# A nanobody against a bacterial HEPN-domain protein, one replacement at a time

The surface covered by this binder is mostly greasy and rather flat. One helix offers a strip of alanines, with a leucine, a valine and a glutamine towards one end. Beside it, a second segment brings leucines and an exposed tryptophan, and a lysine lies at the edge. The target is a RiboL-PSP-HEPN domain-containing protein from bacteria, and the binder is a nanobody, a single antibody domain that makes contact mainly through three loops, CDR1 to CDR3.

Every structure and every effect on binding described here was computed by a structure prediction model judging the interface, not measured, so whether any of these designs really binds is unknown.

Target sequence: MSPTSEDLEDFHDKVKKMDLVLSKLGTTEVNRSEILTGLASLAKDWLRVASELRNTADGYLPSLDPYDKAMAEVLSLTKQRTRVSTFRARLKPFVGNLLDDVVVPLMRFEGSPSQAAARQLQELFATSVSQEEMAYVQEAARCSSVHAHRAAIIMLWAAGVARLHNQIQLVGFAAFNAAAAAASAKKGAPYNRITKGLTVNSVAELQRSRDADILAVGMELWLYDLQAFEEQDRLLSIRNSAAHPGMFMPVALDVRQFAEKLRRYIFDLVK

Starting nanobody sequence: EVQLVESGGGLVQAGGSLRLSCVASGIAVSNIGAAWYRQPPGNERDWVATITPGGTLYADSVKGRFTVSRDNAKNTLYLQMNSLEPEDTATYYCWDMWRNIWGQGTLVTVSS

The predicted pose of the binder on its target:
Amino acid sequence: MSPTSEDLEDFHDKVKKMDLVLSKLGTTEVNRSEILTGLASLAKDWLRVASELRNTADGYLPSLDPYDKAMAEVLSLTKQRTRVSTFRARLKPFVGNLLDDVVVPLMRFEGSPSQAAARQLQELFATSVSQEEMAYVQEAARCSSVHAHRAAIIMLWAAGVARLHNQIQLVGFAAFNAAAAAASAKKGAPYNRITKGLTVNSVAELQRSRDADILAVGMELWLYDLQAFEEQDRLLSIRNSAAHPGMFMPVALDVRQFAEKLRRYIFDLVK
Amino acid sequence: EVQLVESGGGLVQAGGSLRLSCVASGIAVSNIGAAWYRQPPGNERDWVATITPGGTLYADSVKGRFTVSRDNAKNTLYLQMNSLEPEDTATYYCWDMWRNIWGQGTLVTVSS
């Protein structure tokens, strides 16, 4: 999960609270274990959050290196006798500058068209998807949020394939193989494109099977009709364009349209 | 609420015939992806037959002996079982693969 501007505001408040605690200590050095533990926890939390922000908001924030260095030092300093003033010096940039350097830019990023598109993608799949399928959708949303639209399409397709593979496992491989044999005995498209001698006897073999074969056999199993199959085949063609070197340069709208058709022609039909 | 109810099981001698019924309620039988499965005593469920608008599919072990059919007027799926063998002894289940709904099962025992 990506840190939000609200998460960073909460972190900022925690740092201000710790700085106030330090300002009211009557000692030159920090000598209370609960305070040292709290400082270490803040440092660890920042370093994790900063790493996640670099993955999701790169190019939208100023360099986090000064903040990372300060909290790495805080973490180290909690393991030795250290002056209150030394800890406070390391917290000072967070207290004074974090709001303007990180929180406000992150708020602007969150309101961007790319973030709105990512949220809309997640909302489209908010119901009637498995935990595995949602993991692919969430990865697609993360890709979309940083303009990686080809990657978003590839991850969305993987979610649809997971749905199809799960249904094939419920139906059973014997039924799948009987359908594959019956389908490949038929003439014309799509049946003439099914891999000759297609059989699946394990989950691993299913996962290595051509997606085009899975779609055609799924139609023979009557998981969906010809119209739905044709739409699925178009989606697969788009995924192939996204996955192969070439001139395909999708925008956020293309990702949304792909996702809407994927929902309609796989997730709403295959339970 | 969609429900599937199997019936027609019982004791039959080897070589005999039996017809199983699966009555659908809450949905038209023409709108379900219907399959028959069986679970032999102490074993996993095995696929028997599937009926779709495009045709029928059968497991190799039952081809030529079993026939699956649909009667829309009675909202019922059938499994006609001929030339029964002791190895056909199992609890037989009707399954709607689109909704992942199973019936309760009906026991078929084939004596030698």
């Amino acid at each position: 999960m990506s840190p939000t501007s609200e998460d960073l505001e909460d972190f900022h408040d925690k740092v201000k609270k710790m700085d106030l605690v330090l300002s009211k200590l009557g000692t030159t050095e920090v000598n209370r274990s609960e305070i040292l533990t709290g400082l270490a926890s803040l440092a660890k939390d920042w370093l994790r959050v900063a790493s996640e922000l670099r993955n999701t908001a790169d190019g939208y924030l100023p360099s986090l290196d000064p903040y990372d260095k300060a909290m790495a030092e805080v973490l180290s300093l909690t393991k030795q006798r250290t002056r209150v003033s030394t800890f406070r010096a390391r917290l000072k940039p967070f207290v004074g500058n974090l709001l303007d350097d990180v929180v406000v830019p992150l708020m602007r990023f969150e309101g961007s068209p790319s973030q709105a598109a990512a949220r809309q993608l997640q909302e489209l799949f908010a119901t009637s998807v498995s935990q595995e399928e949602m993991a692919y959708v969430q990865e697609a949303a993360r890709c979309s949020s940083v303009h990686a639209h080809r990657a978003a399409i590839i991850m969305l397709w993987a979610a649809g394939v997971a749905r199809l593979h799960n249904q094939i496992q419920l139906v059973g491989f014997a039924a799948f193989n009987a359908a594959a044999a019956a389908a490949s005995a038929k003439k014309g498209a799509p049946y003439n494109r099914i891999t000759k001698g297609l059989t699946v006897n394990s989950v691993a073999e299913l996962q290595r099977s051509r997606d085009a074969d899975i779609l055609a056999v799924g139609m023979e199993l009557w998981l969906y009709d010809l119209q739905a199959f044709e739409e699925q085949d178009r989606l697969l063609s788009i995924r192939n364009s996204a996955a192969h070197p070439g001139m395909f340069m999708p925008v956020a709208l293309d990702v949304r349209q792909f996702a809407e058709k994927l929902r309609r022609y796989i997730f709403d039909l295959v339970k | 609420e969609v429900q599937l109810v199997e019936s027609g099981g019982g004791l039959v001698q080897a070589g005999g015939s039996l017809r199983l019924s699966c009555v659908a309620s809450g949905i038209a039988v023409s709108n379900i992806g219907a399959a028959w499965y069986r679970q032999p005593p102490g074993n996993e469920r095995d696929w028997v037959a599937t009926i779709t608008p495009g045709g029928t599919l059968y497991a190799d072990s039952v081809k030529g002996r079993f026939t699956v059919s649909r009667d829309n007027a009675k909202n019922t799926l059938y499994l006609q079982m001929n030339s029964l063998e002791p190895e056909d002894t199992a609890t037989y289940y009707c399954w709607d693969m689109w909704r992942n709904i199973w019936g309760q099962g009906t026991l078929v025992t084939v004596s030698s």

Residues are numbered sequentially along each chain, not by an antibody scheme.

In the starting model, the binder's Trp47 and Leu57 lay on the target's alanine strip (Ala174, Ala175, Ala178 and Ala179). Thr52 and Pro53 packed against the target's Trp222. From CDR3, Trp95 packed on Val171, the backbone of Met97 hydrogen-bonded to Gln167, and Trp98 both packed on Trp222 and hydrogen-bonded to its backbone. The side chain of Tyr37 hydrogen-bonded to the backbone of Val171. This was the first baseline.

## Thr52Tyr with Trp98Met

This candidate changed two residues that met at the target's Trp222. Thr52, in CDR2, packed on it, while Trp98, in CDR3, packed on it and hydrogen-bonded to its backbone.

The predicted binding outlook was strongly negative, and the baseline stayed as it was. The model placed neither new side chain with confidence. Methionine cannot make the hydrogen bond that Trp98 made, which may have contributed, but the two replacements were not separated here.

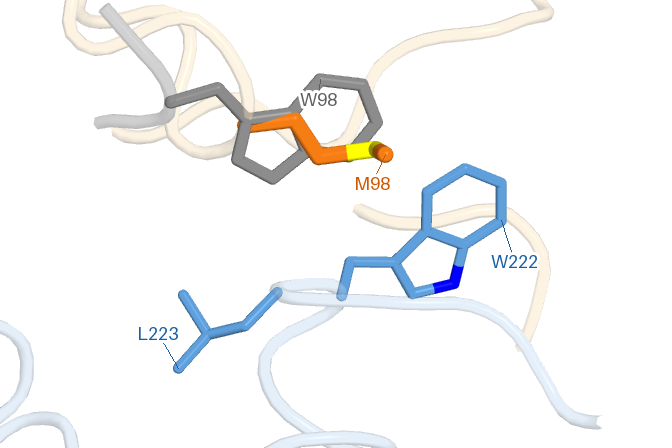
Close-up of Trp98Met, with the old side chain in gray, the new one in orange and the target's Trp222 and Leu223 in blue. Here and below, any dashes link polar atoms that lie close in one sampled model; some don't hold up in repeat predictions, and the text doesn't count them.

## Leu57Tyr

Leu57, at the end of CDR2, rested on the target's Ala179. Tyrosine put a larger ring with a polar hydroxyl in its place.

The predicted change in binding was a decrease, so the leucine stayed. The tyrosine had no reliable position in the model. A plausible reading is that the ring was too bulky for a site where leucine sat close to small alanines.

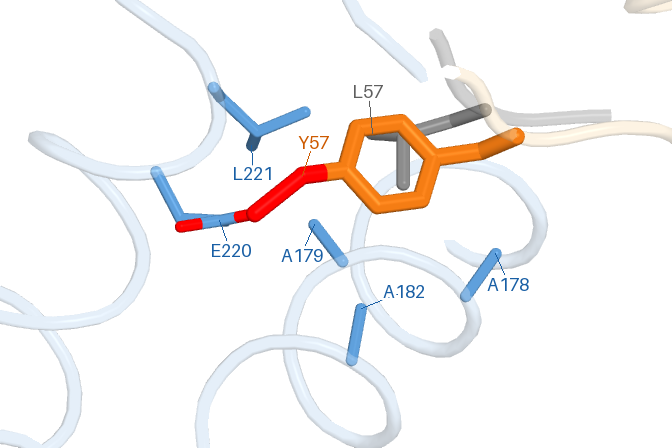
Close-up of Leu57Tyr near the target's Ala178, Ala179, Ala182, Glu220 and Leu221.

## Asn100Phe

Asn100, in CDR3, made only slight contact with the target's Leu170. The replacement exchanged its polar amide for an aromatic ring.

With Phe100 in place, the complex was predicted to be more stable than the baseline, and the replacement was carried forward. The phenylalanine packed on Gln167 and Leu170. Nearby, Met97 gained contact with Leu221, Trp98 with Asp225 and Arg99 with Val270. The likely reason is that a large apolar ring suited this greasy patch better than a small polar group.

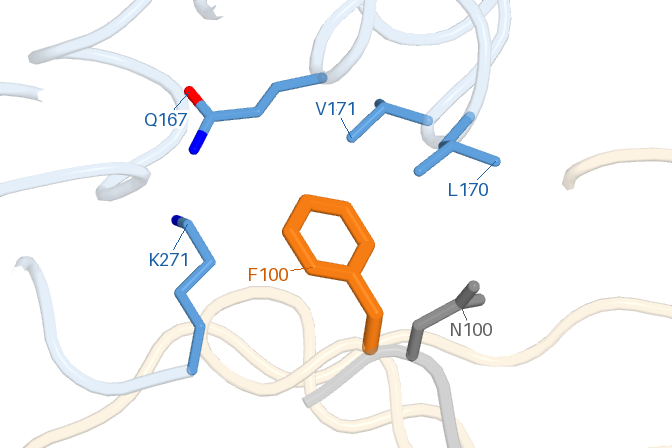
Close-up of Asn100Phe with the target's Gln167, Leu170, Val171 and Lys271.

## Arg99Trp

In the new baseline, Arg99 of CDR3 packed on the target's Val270, next to Lys271. Tryptophan removed the positive charge and added a broad aromatic surface.

The binding outlook was predicted to be positive, and Trp99 joined the baseline. It packed on Lys271, although Met97 lost its contact with Val171. Taking away a positive charge beside a lysine, and offering it an aromatic face instead, probably helped.

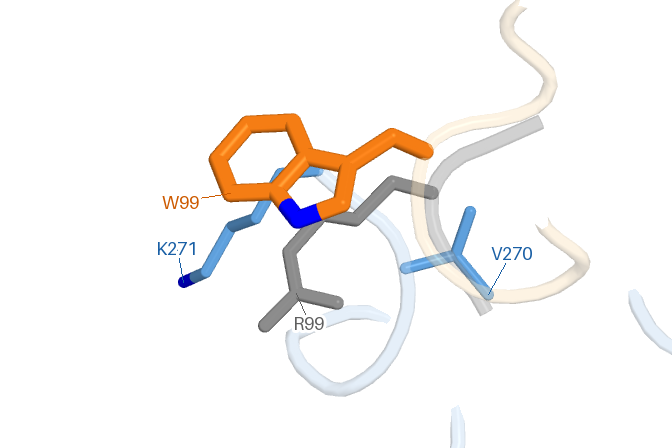
Close-up of Arg99Trp with the target's Val270 and Lys271.

## Ala28Pro with Thr52Arg

Ala28, in CDR1, had no steady contact with the target. Thr52 still packed on Trp222, and arginine gave that position a long, positively charged side chain.

Binding was predicted to decrease, and neither replacement was kept. Pro28 touched nothing steadily. Arg52 formed a salt bridge with the target's Glu220, hydrogen-bonded to that residue's backbone and still packed on Trp222, but it also lay close to Lys186. Repulsion between the two positive charges may have offset the gains, though this candidate alone could not say which replacement mattered.

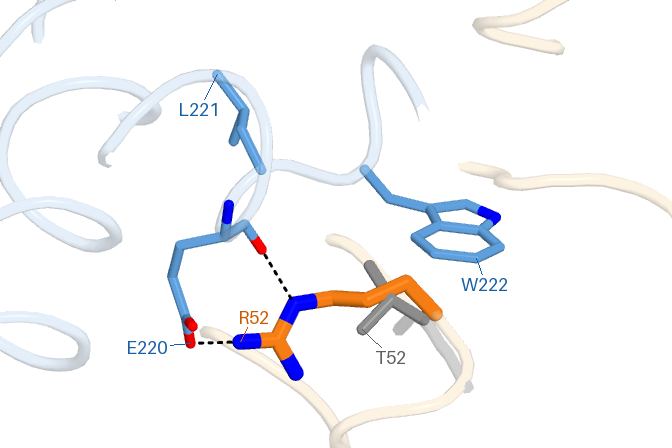
Close-up of Thr52Arg with the target's Glu220, Leu221 and Trp222.

## Phe100His

Phe100 now packed on the target's Leu170 and Val270. Histidine kept an aromatic ring, but a smaller and more polar one.

The complex was predicted to be much less stable than the baseline, so Phe100 remained. His100 hydrogen-bonded to Gln167 and packed on Leu170 and Lys271, and the backbone of Met97 also hydrogen-bonded to Gln167. These extra polar contacts did not rescue the candidate, perhaps because the site favored a fully apolar ring.

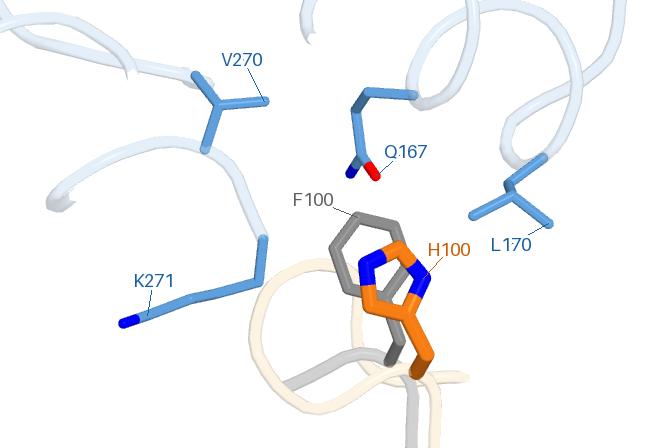
Close-up of Phe100His with the target's Gln167, Leu170, Val270 and Lys271.

## Thr52Arg

Here the arginine was tried without the proline. Thr52 again started from its packing on the target's Trp222.

The predicted binding outlook was negative, and the threonine stayed. Arg52 made the same contacts as before: the salt bridge and backbone hydrogen bond with Glu220, the packing on Trp222 and the uncomfortable closeness to Lys186. The arginine was therefore unfavorable in its own right, and the nearby like charge remains the simplest explanation.

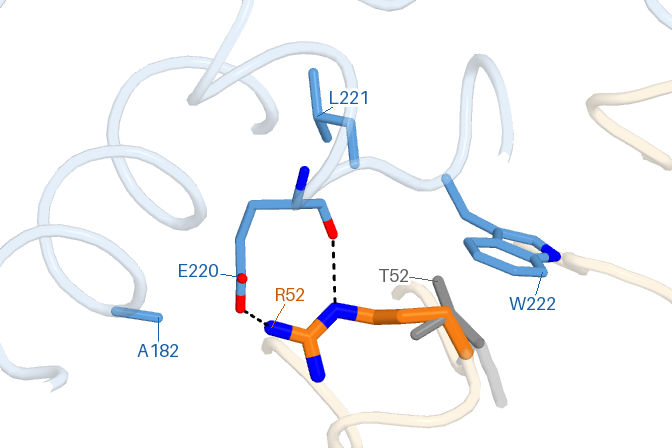
Close-up of Thr52Arg with the target's Ala182, Glu220, Leu221 and Trp222.

## Gly54Glu

Gly54, in CDR2, lay lightly against the target's Lys186 and Trp222. Glutamate brought a negative charge near that lysine, but also a sizeable side chain where there had been none.

The predicted change in binding was a large decrease, and Gly54 was retained. The model found no dependable position for the glutamate, so the hoped-for attraction to Lys186 cannot be confirmed. The added bulk may simply have been hard to fit.

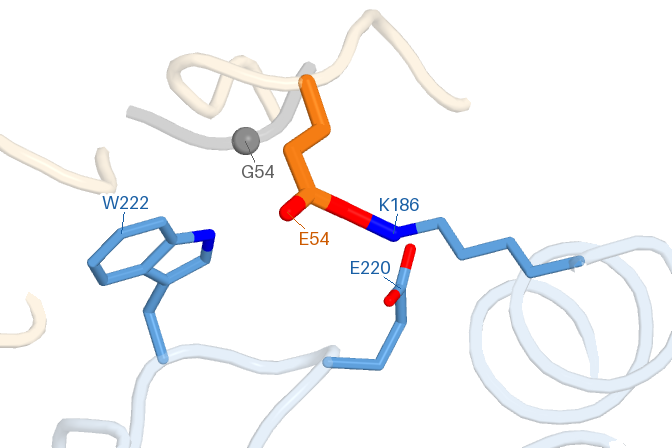
Close-up of Gly54Glu with the target's Lys186, Glu220 and Trp222.

## Trp95Met

Trp95, at the start of CDR3, packed on the target's Val171. Methionine is also apolar, but slimmer and more flexible.

With this replacement, the complex was predicted to be more stable, and Met95 entered the baseline. It made no steady contact of its own. Instead, the binder's Met97 and Phe100 both packed on Val171. The smaller side chain may have left room for these neighbors.

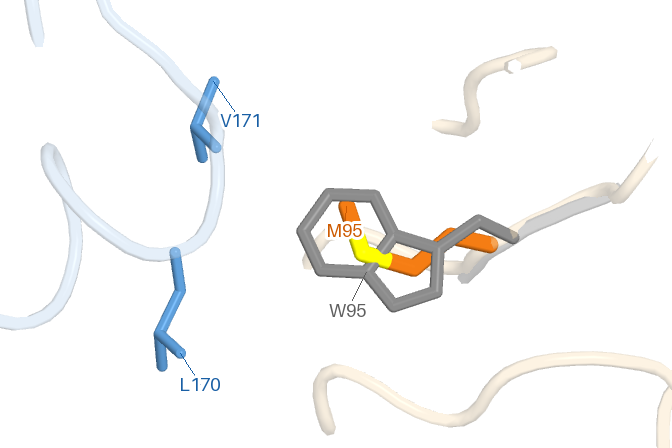
Close-up of Trp95Met with the target's Leu170 and Val171.

## Met97Tyr with Trp98Phe

Two adjacent CDR3 residues changed together. Met97 packed on the target's Val171, Leu221 and Leu223, while Trp98 packed on Tyr224.

The binding outlook was predicted to be positive, and both replacements were carried forward. Tyr97 packed on the same three residues as the methionine had, and Phe98 lay only lightly against Leu269 and Lys271. The contacts do not explain the gain, and the pair was not split, so neither residue can claim it.

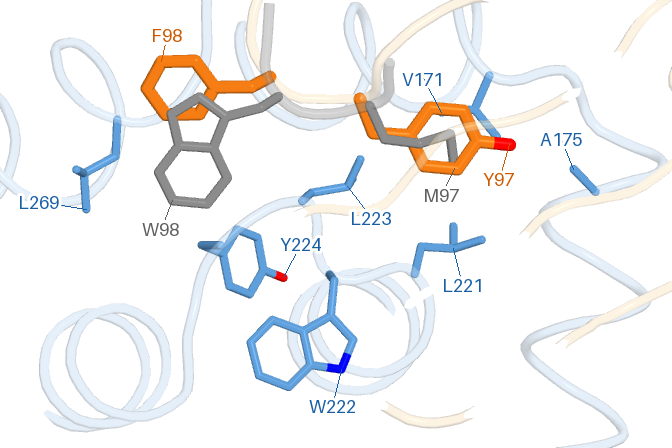
Close-up of Met97Tyr and Trp98Phe with the target's Val171, Ala175, Leu221, Trp222, Leu223, Tyr224 and Leu269.

## Leu57Glu with Phe100Met

Leu57 packed on the target's Ala178 and Ala179, and Phe100 on Gln167, Leu170 and Val171. The candidate put a charged side chain at the first position and a flexible apolar one at the second.

Binding was predicted to decrease, and the baseline was unchanged. Glu57 packed on Ala182 instead, Met100 kept all three of the phenylalanine's contacts, and Met95 gained one with Leu170. A charge among alanines is a plausible cause, but the share due to Met100 is unknown.

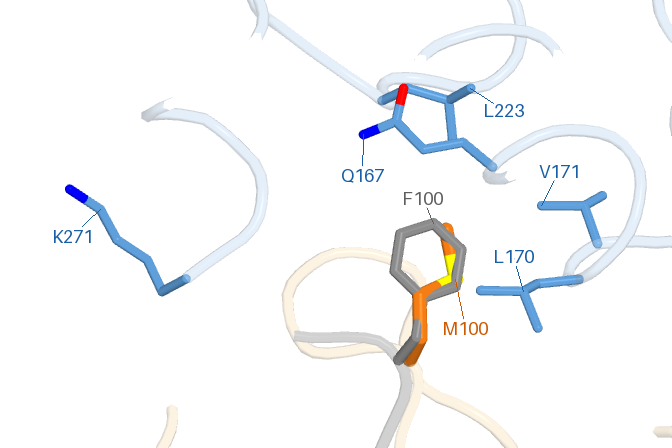
Close-up of Phe100Met with the target's Gln167, Leu170, Val171, Leu223 and Lys271.

## Met95Trp with Tyr97Gln

Met95 lay lightly on the target's Leu170 and Val171, and Tyr97 packed on Val171, Leu221 and Leu223. This candidate restored the tryptophan at 95 and placed a polar amide at 97.

The complex was predicted to be much less stable, and neither change was kept. Trp95 made only slight contact with Gln167 and Val171, while Gln97 held on to Leu223 alone. Thr52 lost Leu221, Trp99 lost Lys271 and Phe100 lost Val171. Glutamine's polarity probably suited the greasy patch poorly, but the two effects cannot be divided.

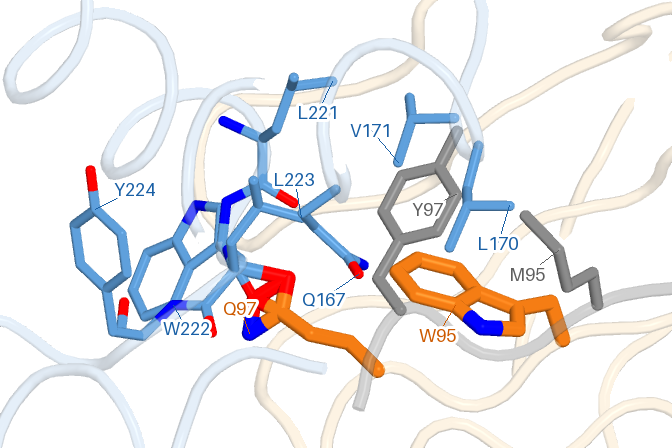
Close-up of Tyr97Gln and Met95Trp with the target's Gln167, Leu170, Val171, Leu221, Trp222, Leu223 and Tyr224.

## Ile32Leu

Ile32, in CDR1, just grazed the target's Trp222. Leucine has the same size and greasiness with a different branching.

The predicted binding outlook was neutral, about level with the baseline, and Ile32 was kept. Leu32 packed on Trp222, Tyr224 and Asp225. Gly33 gained a backbone-to-backbone hydrogen bond with Trp222, and Phe98 packed on Leu269 and Lys271, while Leu57 lost Ala178. Such similar side chains could well be interchangeable here, although the added contacts brought no predicted gain.

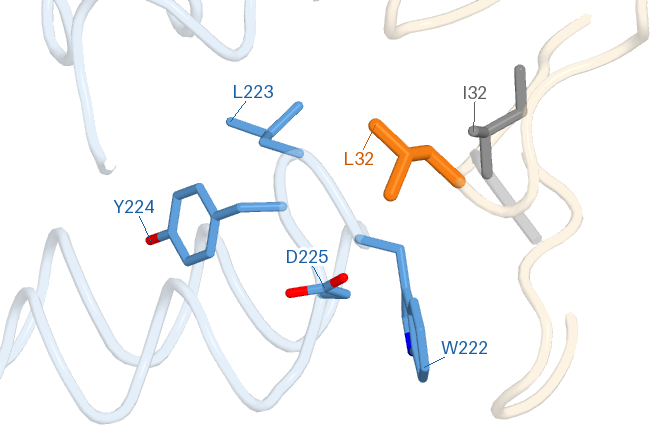
Close-up of Ile32Leu with the target's Trp222, Leu223, Tyr224 and Asp225.

## Gly33Val

Gly33, also in CDR1, lay lightly against the target's Leu221 and Trp222. Valine added a branched side chain there.

The predicted change in binding was a large decrease, and the glycine stayed. Val33 did pack on Trp222, but Tyr37 lost its packing on Val171, and Thr52 and Tyr97 both lost Leu221. The extra bulk probably disturbed the fit of its neighbors.

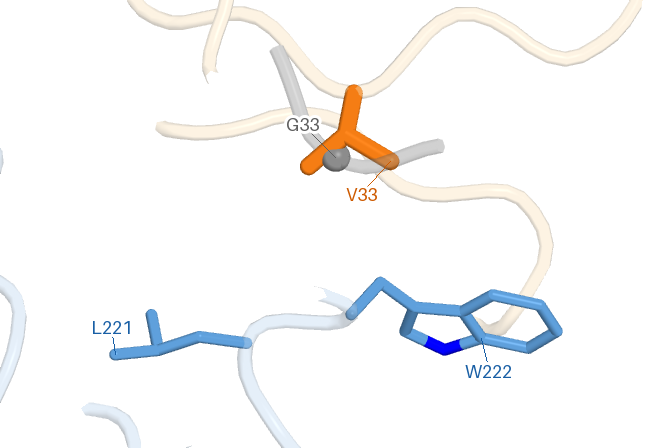
Close-up of Gly33Val with the target's Leu221 and Trp222.

## Leu57Val

Leu57 packed on the target's Ala178 and Ala179. Valine kept the apolar character but shortened the side chain.

The complex was predicted to be much less stable than the baseline, and Leu57 was retained. The valine could not be placed with confidence. Its shorter reach may have been the problem, which would mean that greasiness alone was not enough here.

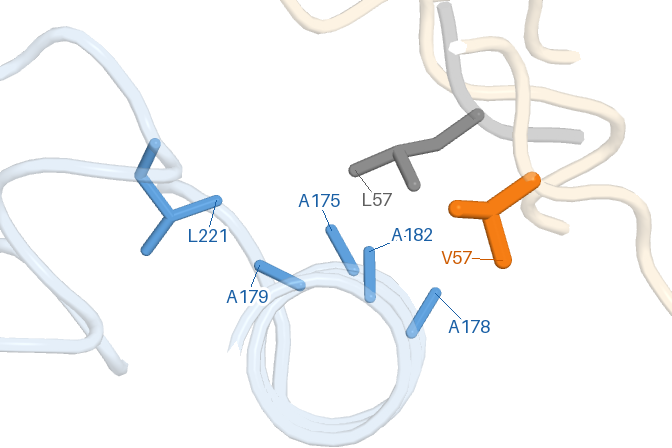
Close-up of Leu57Val with the target's Ala175, Ala178, Ala179, Ala182 and Leu221.

## Thr52Tyr

This candidate tried tyrosine at position 52 on its own. Thr52 packed on the target's Leu221 and Trp222.

The predicted binding outlook was strongly negative, and the threonine held its place. Tyr52 hydrogen-bonded to Glu220 and packed on Trp222, but no longer on Leu221. Elsewhere, Asn31 gained a backbone hydrogen bond to Trp222, Phe98 packed on Leu269 and Phe100 on Val270, while Tyr97 lost Leu221. The larger ring probably fitted poorly where a small side chain had sat.

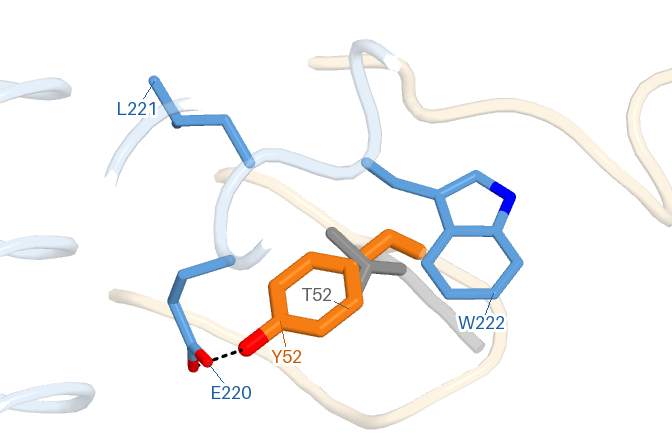
Close-up of Thr52Tyr with the target's Glu220, Leu221 and Trp222.

## Trp99Tyr

Trp99 packed on the target's Lys271. Tyrosine offered a smaller aromatic ring with a hydroxyl.

Essentially no change in binding was predicted, and Trp99 stayed in the baseline. Tyr99 packed on the same lysine, so either aromatic side chain seemed able to do the job.

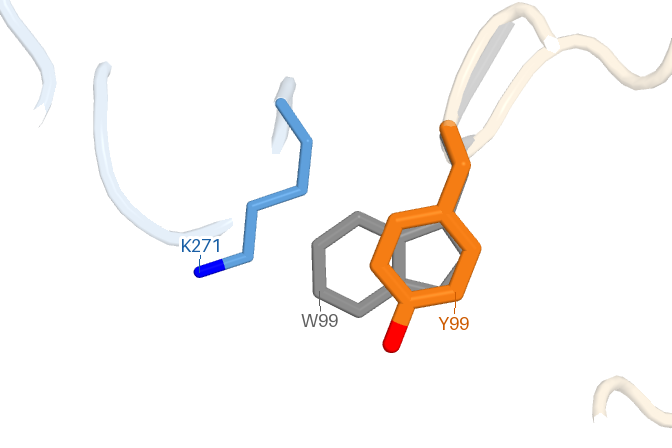
Close-up of Trp99Tyr with the target's Lys271.

## The final design

The best design overall was the baseline left standing after Trp99Tyr. It differed from the start by Trp95Met, Met97Tyr, Trp98Phe, Arg99Trp and Asn100Phe, all in CDR3, and its interface was predicted to be far better than the starting one.

Final nanobody sequence: EVQLVESGGGLVQAGGSLRLSCVASGIAVSNIGAAWYRQPPGNERDWVATITPGGTLYADSVKGRFTVSRDNAKNTLYLQMNSLEPEDTATYYCMDYFWFIWGQGTLVTVSS

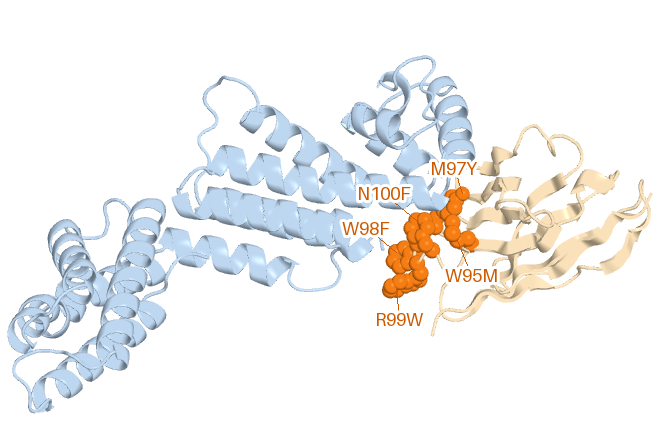
The whole final complex, with the target in pale blue, the binder in pale orange and the side chains that differ from the start as orange spheres.

## What this target wants from a binder

The predictions favored a greasy, partly aromatic CDR3 set against loops that stay compact. Position 100 called for a large apolar ring over Gln167, Leu170 and Val171. Phenylalanine did better than asparagine and far better than histidine, while methionine was tested only alongside another change. Position 99 favored an aromatic side chain against Lys271, tryptophan or tyrosine, over arginine.

Position 95 favored methionine over tryptophan. At 97, tyrosine covered Val171, Leu221 and Leu223, but its benefit was never separated from that of Phe98, nor the harm of glutamine from that of Trp95.

In CDR2, position 57 wanted leucine on the alanine strip. Tyrosine and valine both fared worse, and so did glutamate, though only in company with Met100. Position 52 favored small threonine against Leu221 and Trp222, since neither arginine's salt bridge nor tyrosine's hydrogen bond made up for the change. Glycine was best left at 33 and 54, while isoleucine and leucine were equivalent at 32. Tyr37, Trp47 and Pro53 also carried contacts, but were never varied.

The things to avoid, as far as these predictions go, are bulk where the loops lie close to the target, positive charge near Lys186 or Lys271, and polar groups aimed at the greasy patch. A new hydrogen bond or salt bridge was no guarantee of a better predicted interface.